# A nanobody against an archaeal exosome protein

The binder covers a largely helical surface of an exosome protein from a Nitrososphaerales archaeon, where aromatic and aliphatic side chains lie among charged ones, bordered by loops. Every structure and outcome here comes from a computer prediction, with no laboratory measurement behind it.

Target sequence: MNFSSIEITWLVHATENGDRIVKNLVELFLLSKDSIESYDLKGHFGNPILFHRARLTGDEADKFVYSLFSSLSDTNKKVLNLELSKYLDEHGALYIRIDKQSLCEGKVGMSEVDTIRIRLKPRSGLKPHKKLEYYRRLLS

Starting nanobody: QVQLQESGGGLVQAGGSLRLSCAASGNISGIYNMGWYRQAPGKEREFVAGIIRGAKFYADSVKGRFTISRDNAKNTVYLQMNSLKPEDTAVYYCAAKKQGLVGYYWGQGTQVTVSS

This is the structural model for those sequences.
């Protein structure tokens, strides 16, 4: 596999059903609930905000990548493919954002606000064109 | 909307083999993940093997003994189970996922019993 790690992060605001988000992430991406780290952040006026993070490597990362790219709609994959450079950072890591509300409803969609943020970090030593070739293969 | 029909379960002595089949029918467009889970009495359902767009994944407990394959033309997934052990005794469920949705479609299950 061409990724050294996958990082998945999201916020849970006081009015949201955080357990439903976790349940659907576990089912969709075959995550271990025990791999999810949680941090209590103080929001505006001291309201609780939870920050969650899961980090995947090895076989878990492989399953996640196949599940993620296979679960995306053809439309979402076309947008990612056509505008791929906009979803990459300076090191060639790929960022995908899954809509939290859709996920709570049992659906998979992309959005830019209030998301499950997924960072796919390529293994060190891959040339830039090999990273792009691999991303486009996953998107096909 | 998706129906999954398992077959091939039964009773076998330890060290023996069985081959399970699961045929998908109905509205099968967009199925990308097909595989097998199992549930022994008093235990939670656990992953056994799966195919996600051609990539094969196995639980550690079955690696080297079980082989998953898929016939895309028939929308059928197979589980070849070799070197069976009594701890493989369980109801085996076929499972599938569709593009754009979180949940699984499940078959009715087929009993596999491995006697010592």
């Amino acid at each position: 596999m061409n990724f050294s790690s996958i990082e998945i992060t999201w916020l849970v605001h006081a009015t949201e059903n955080g357990d439903r988000i976790v349940k659907n992430l576990v089912e969709l991406f075959l995550l271990s609930k025990d791999s999810i780290e949680s941090y209590d952040l103080k929001g505006h006026f001291g309201n609780p905000i939870l920050f969650h993070r899961a980090r995947l490597t090895g076989d878990e990362a492989d399953k996640f990548v196949y599940s993620l790219f296979s679960s995306l709609s053809d439309t979402n994959k076309k947008v990612l493919n056509l505008e791929l450079s906009k979803y990459l950072d300076e090191h060639g890591a790929l960022y995908i954002r899954i809509d939290k509300q859709s996920l709570c409803e049992g659906k998979v969609g992309m959005s830019e606000v209030d998301t499950i943020r997924i960072r796919l970090k390529p293994r060190s030593g891959l040339k830039p064109h090999k990273k792009l070739e691999y991303y486009r293969r996953l998107l096909s | 909307q998706v129906q999954l029909q398992e077959s091939g379960g039964g009773l076998v002595q330890a060290g023996g083999s069985l081959r399970l089949s699961c045929a998908a029918s109905g509205n099968i467009s967009g199925i990308y993940n097909m595989g097998w889970y199992r549930q022994a009495p008093g235990k939670e359902r656990e992953f056994v093997a799966g195919i996600i767009r051609g990539a094969k994944f196995y639980a550690d407990s079955v690696k080297g003994r079980f082989t998953i394959s898929r016939d895309n033309a028939k929308n059928t997934v197979y589980l070849q189970m070799n070197s069976l052990k009594p701890e493989d005794t369980a109801v085996y469920y076929c499972a599938a996922k569709k593009q754009g949705l979180v949940g699984y479609y499940w078959g009715q299950g087929t009993q596999v019993t491995v006697s010592s």

Numbering runs sequentially along each chain, without an antibody numbering scheme. Every change is made in the binder, and each variant is compared with the current lead, initially the starting nanobody.

## CDR3 and the neighboring loops

What does K97L/L101Q do? It comes out far behind in the prediction, with no reliable pose. In the starting design, K97 hydrogen-bonds to the backbone of target E27, while L101 only grazes target L28 and G106 through V108. Leucine cannot donate that bond, a plausible cost, though either change could be responsible.

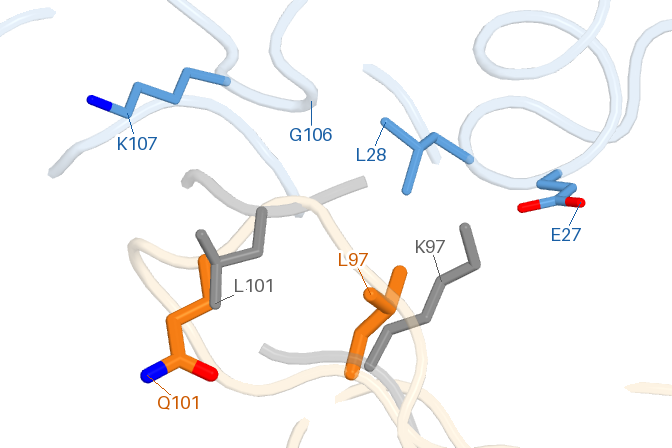
K97L/L101Q near target E27, L28, G106 and K107, with old side chains gray, new ones orange and target residues blue. Dashes in these pictures mark polar contacts in a single prediction; the text follows the consensus of the predictions, so the two can differ.

How does M34I/G100E fare? This variant comes out ahead and becomes the current lead. Position 34 in CDR1 has no stable target contact with either residue. E100 keeps glycine's backbone hydrogen bonds to target S71 and V108 and adds packing against S73. Binder R53 also trades packing on target S70 for a bond to the L138 backbone. The added contacts may help, but neither change is tested alone.

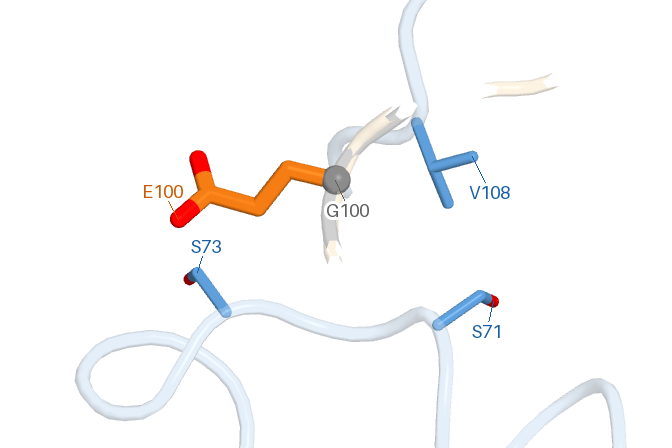
G100E beside target S71, S73 and V108.

What follows from R53V/Q99S? The prediction puts it far behind, and no dependable pose emerges. The lead's R53 in CDR2 hydrogen-bonds to the backbone of target L138 and S140, while Q99 bonds to the L72 backbone and to D74. Valine's side chain cannot hydrogen-bond, and serine probably lacks the reach.

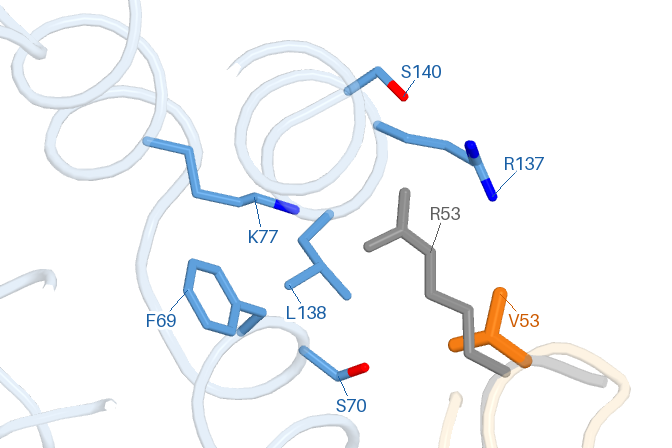
R53V overlaid near target S70, K77, L138 and S140.

Is there room for V102H/G103H? The pair falls far behind, leaving the binder's placement uncertain. V102 packs among target N24, L28, G106 and K107 and pairs its backbone with G106, whereas G103 merely brushes E27. Two rings may crowd this closely fitted stretch.

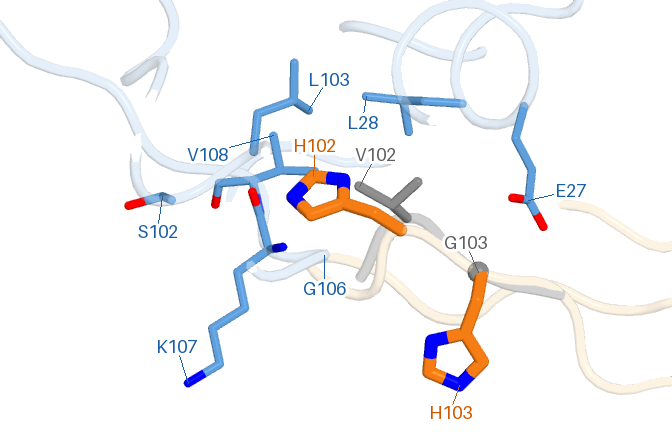
V102H/G103H overlaid near target E27, L28, G106 and K107.

And R53L/V102Q? It too comes out far behind, without a trustworthy pose. Leucine gives up the arginine's bonds to the target backbone, and glutamine puts a longer, polar group where valine packs against target L28. Either could explain the loss.

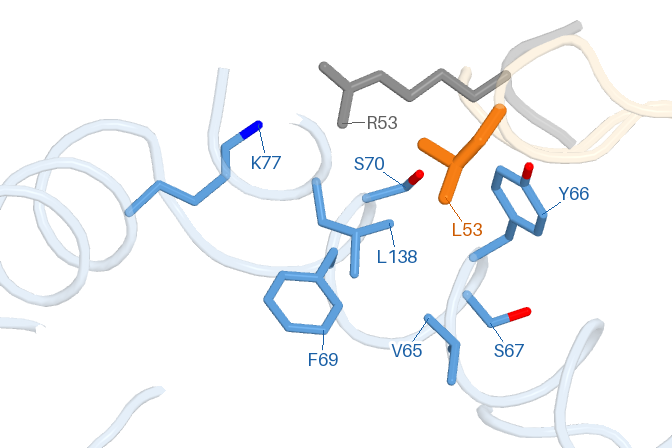
R53L overlaid near target F69, S70, K77 and L138.

## CDR2 and the far end of CDR3

Where does A55V/Y104R land? It comes out ahead in the prediction and takes over as the current lead. V55 packs on target Y66, as alanine does. Where Y104 rests against target E27, R104 forms a salt bridge and a backbone hydrogen bond, and binder K97 gains a bond to the target's L28 backbone. Charge pairing is an appealing explanation, although the larger valine may contribute.

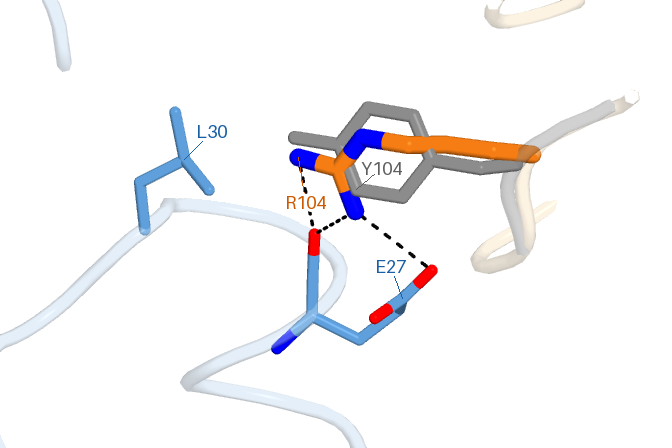
Y104R beside target E27 and L30.

What about G54E alone? It comes out far ahead and becomes the current lead. Glycine has no stable target contact, and the glutamate only skims target R137, but the whole pose shifts. Binder Y32 leaves target S70 and S71, N33 packs on S70, and the backbones of I34 and G35 hydrogen-bond to target Y66. The gain probably reflects this new seating, though the slight contact at position 54 does not explain why the binder moves.

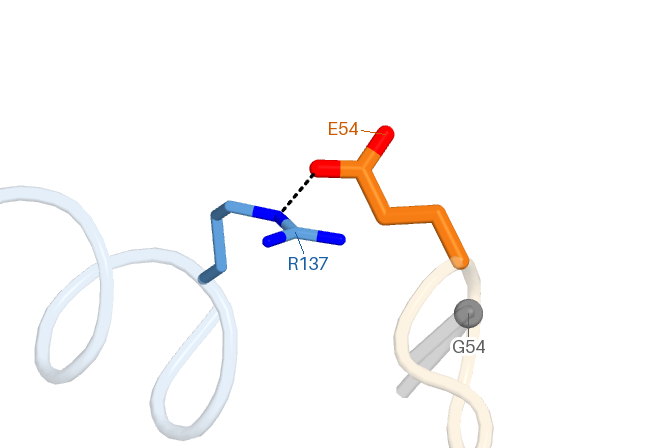
G54E near target R137, with the old binder overlaid on the new pose.

How does L101M/G103S compare? It comes out about level, so the lead is unchanged. M101 packs on target K107, which leucine only grazes, and S103 adds a hydrogen bond to target E27 where glycine scarcely touches. Extra contacts need not improve a prediction, perhaps because surface groups already interact well with water.

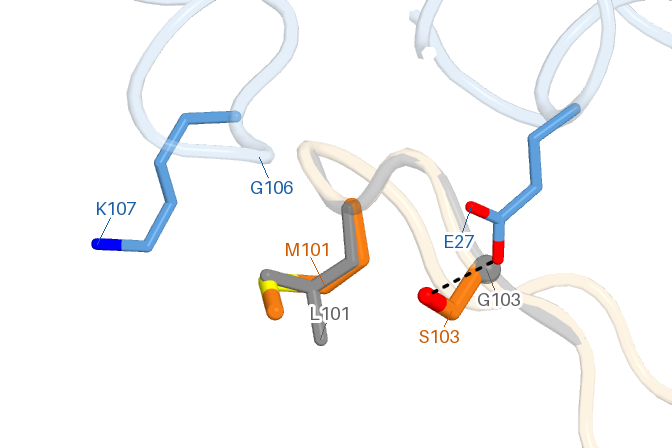
L101M/G103S beside target E27, G106 and K107.

What is the effect of I31Y/V55T? The variant finishes behind the lead. I31 in CDR1 brushes target D74, and tyrosine finds no lasting contact. In the shifted pose, V55 packs on target Y134, R137 and L138, but threonine retains only L138. Replacing a methyl with a hydroxyl may suit this largely nonpolar patch poorly.

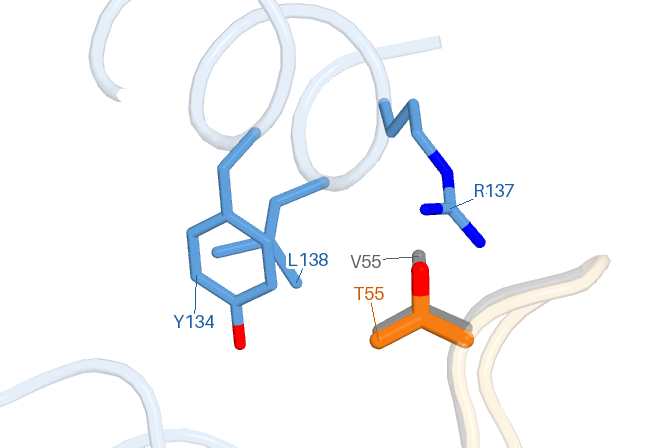
V55T beside target Y134, R137 and L138.

What happens with Q99H/V102G? The prediction places it far behind and cannot settle on a pose. Histidine may not reproduce glutamine's bonds to target L72 and D74. Glycine removes the side chain that packs on target N24, E27, L28 and G106, and probably loosens the loop.

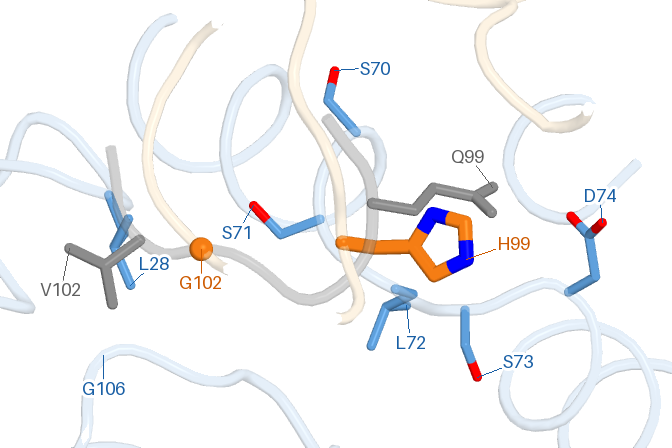
Q99H/V102G near target L28, L72, D74 and G106.

## The CDRs along the target's helices

How does I34M/E54D turn out? It comes out far behind. M34 lacks isoleucine's backbone bond to target Y66, and the shorter D54 loses the light touch on R137. The pose shifts, returning binder Y32 to target S70 and S71 and pulling Y37 off L30. This resembles the earlier seating, and suggests that negative charge at 54 is not sufficient, at least alongside M34.

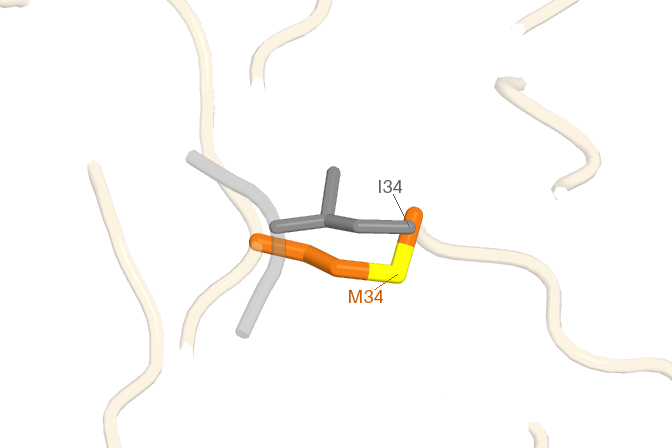
I34M, with the old binder overlaid on the new pose and no target residue near enough to draw.

Where does I52H/R104N stand? It lands behind in the prediction. I52 packs on target Y66, F69 and S70; histidine keeps the first two, adds K77 and L138, and bonds to the L138 backbone. In the lead, R104 now bonds to target S67 and the backbone of E27 and L28, and packs on L30. The shorter asparagine keeps none of this, which may outweigh histidine's additions.

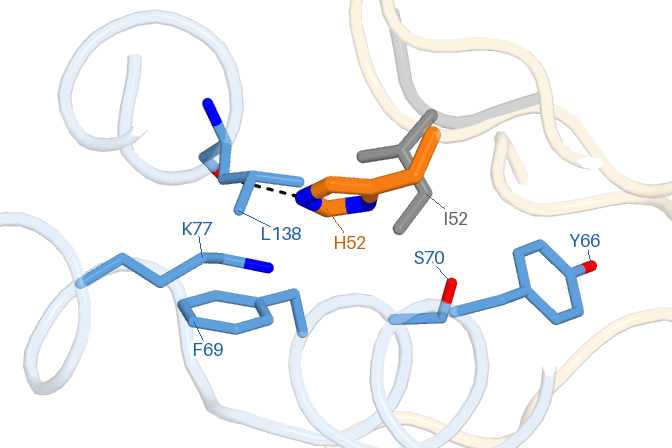
I52H beside target Y66, F69, S70, K77 and L138.

What comes of G35L/Y58K? It trails far behind. L35 packs on target L30 but loses glycine's backbone bond to Y66, and K58 loses tyrosine's faint contact with target D59 and D62. The binder shifts, and I34 also lets go of target Y66. A side chain at 35 may obstruct the close approach of CDR1.

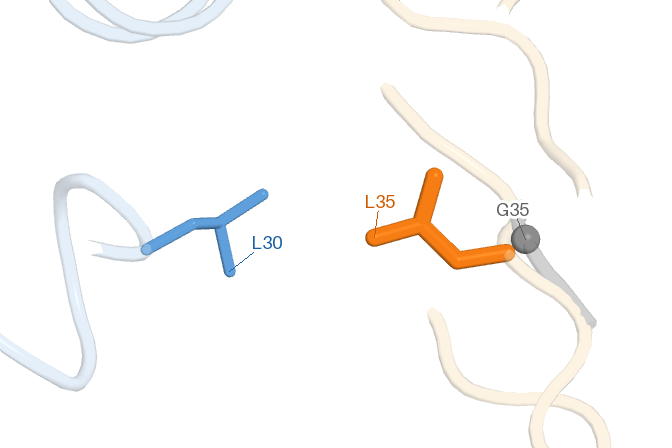
G35L near target L30, with the old binder overlaid on the new pose.

What does R104E do by itself? It comes out far behind. Glutamate holds none of arginine's contacts, and binder I34 and K97 lose their bonds to target Y66 and S71, respectively. Glutamate cannot donate hydrogen bonds to backbone carbonyls and is probably repelled by target E27, which may explain a steeper fall than in the asparagine variant.

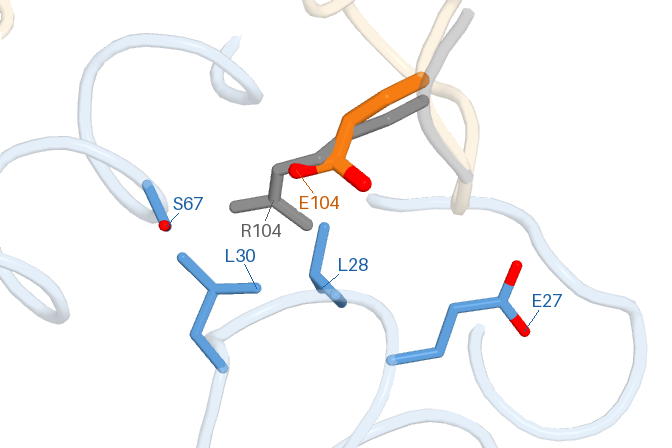
R104E near target E27, L28, L30 and S67.

How does the prediction treat I31F/A59Y? The variant ends up far behind. F31 loses isoleucine's slight contact with target D74, while binder Y59 packs on target D59, which alanine hardly reaches. These small differences do not explain so large a drop, though both variants with an aromatic at 31 trail the lead.

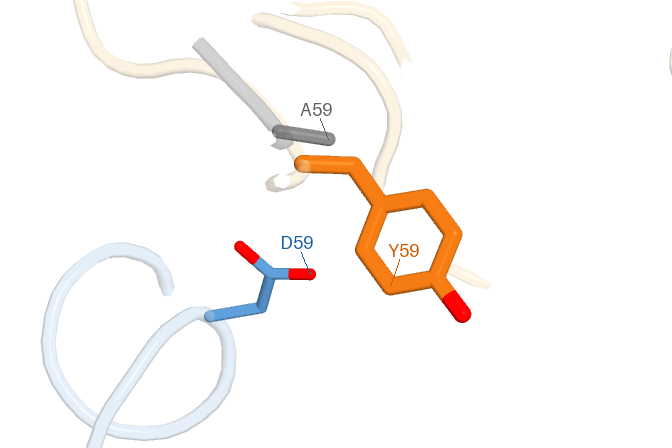
Binder A59Y beside target D59.

What is the result of N33D/F57Y? It comes out far behind, in a shifted pose. N33 bonds through its backbone to target Y66 and packs on Y66 and S70, all of which aspartate loses. F57 packs on target V65, Y66 and L138, whereas tyrosine lies against target K63 instead. Binder I34, G35 and F47 also lose target Y66. An added charge and a hydroxyl may each be costly to bury here.

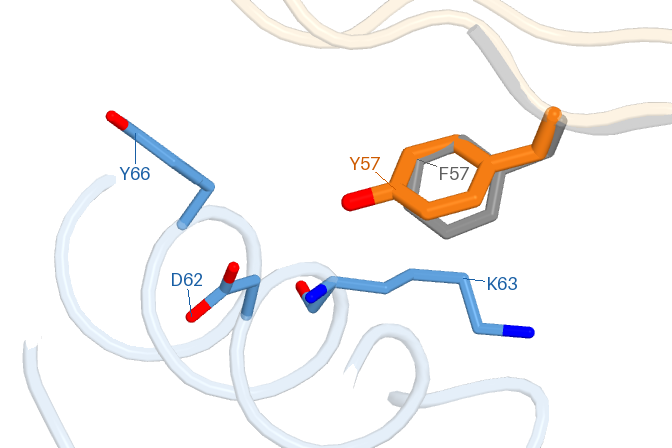
F57Y near target D62, K63 and Y66, with the old binder overlaid on the new pose.

## The whole interface

The best design carries M34I/G54E/A55V/G100E/Y104R. It comes out far ahead of the starting nanobody, with a confidently predicted interface.

Final nanobody: QVQLQESGGGLVQAGGSLRLSCAASGNISGIYNIGWYRQAPGKEREFVAGIIREVKFYADSVKGRFTISRDNAKNTVYLQMNSLKPEDTAVYYCAAKKQELVGRYWGQGTQVTVSS

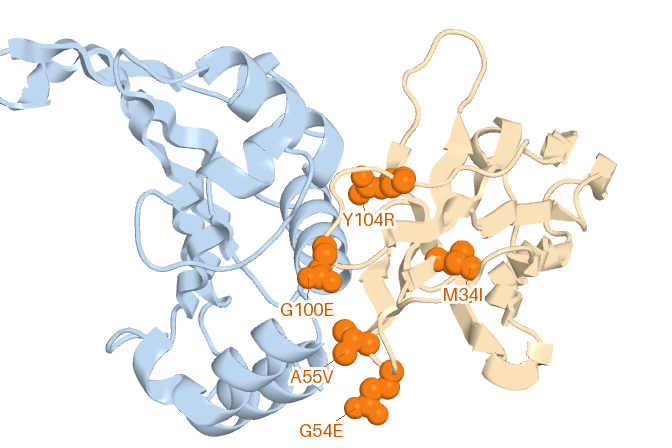
The final complex, with the target pale blue, the binder pale orange and side chains that differ from the start as orange spheres.

The predictions favor a binder that surrounds target Y66, with the backbone of N33, I34 and G35 bonding to it and nonpolar F47, I52 and F57 packing against it. Valine at 55 covers target Y134, R137 and L138. Glutamate at 54 favors this seating despite making little contact itself.

Elsewhere, they favor long hydrogen-bond donors at binder positions 53, 97, 99 and 104, especially arginine at 104 near target E27 and L28. E100 and the compact, nonpolar V102 pair their backbones with the target's, while 101 and 103 together tolerate methionine and serine.

The clearest thing to avoid is negative charge at 104. Paired changes also argue, less directly, against bulk at 35, aromatics at 31, added polarity at 55 or 57, charge at 33, and replacing R53, Q99 or V102.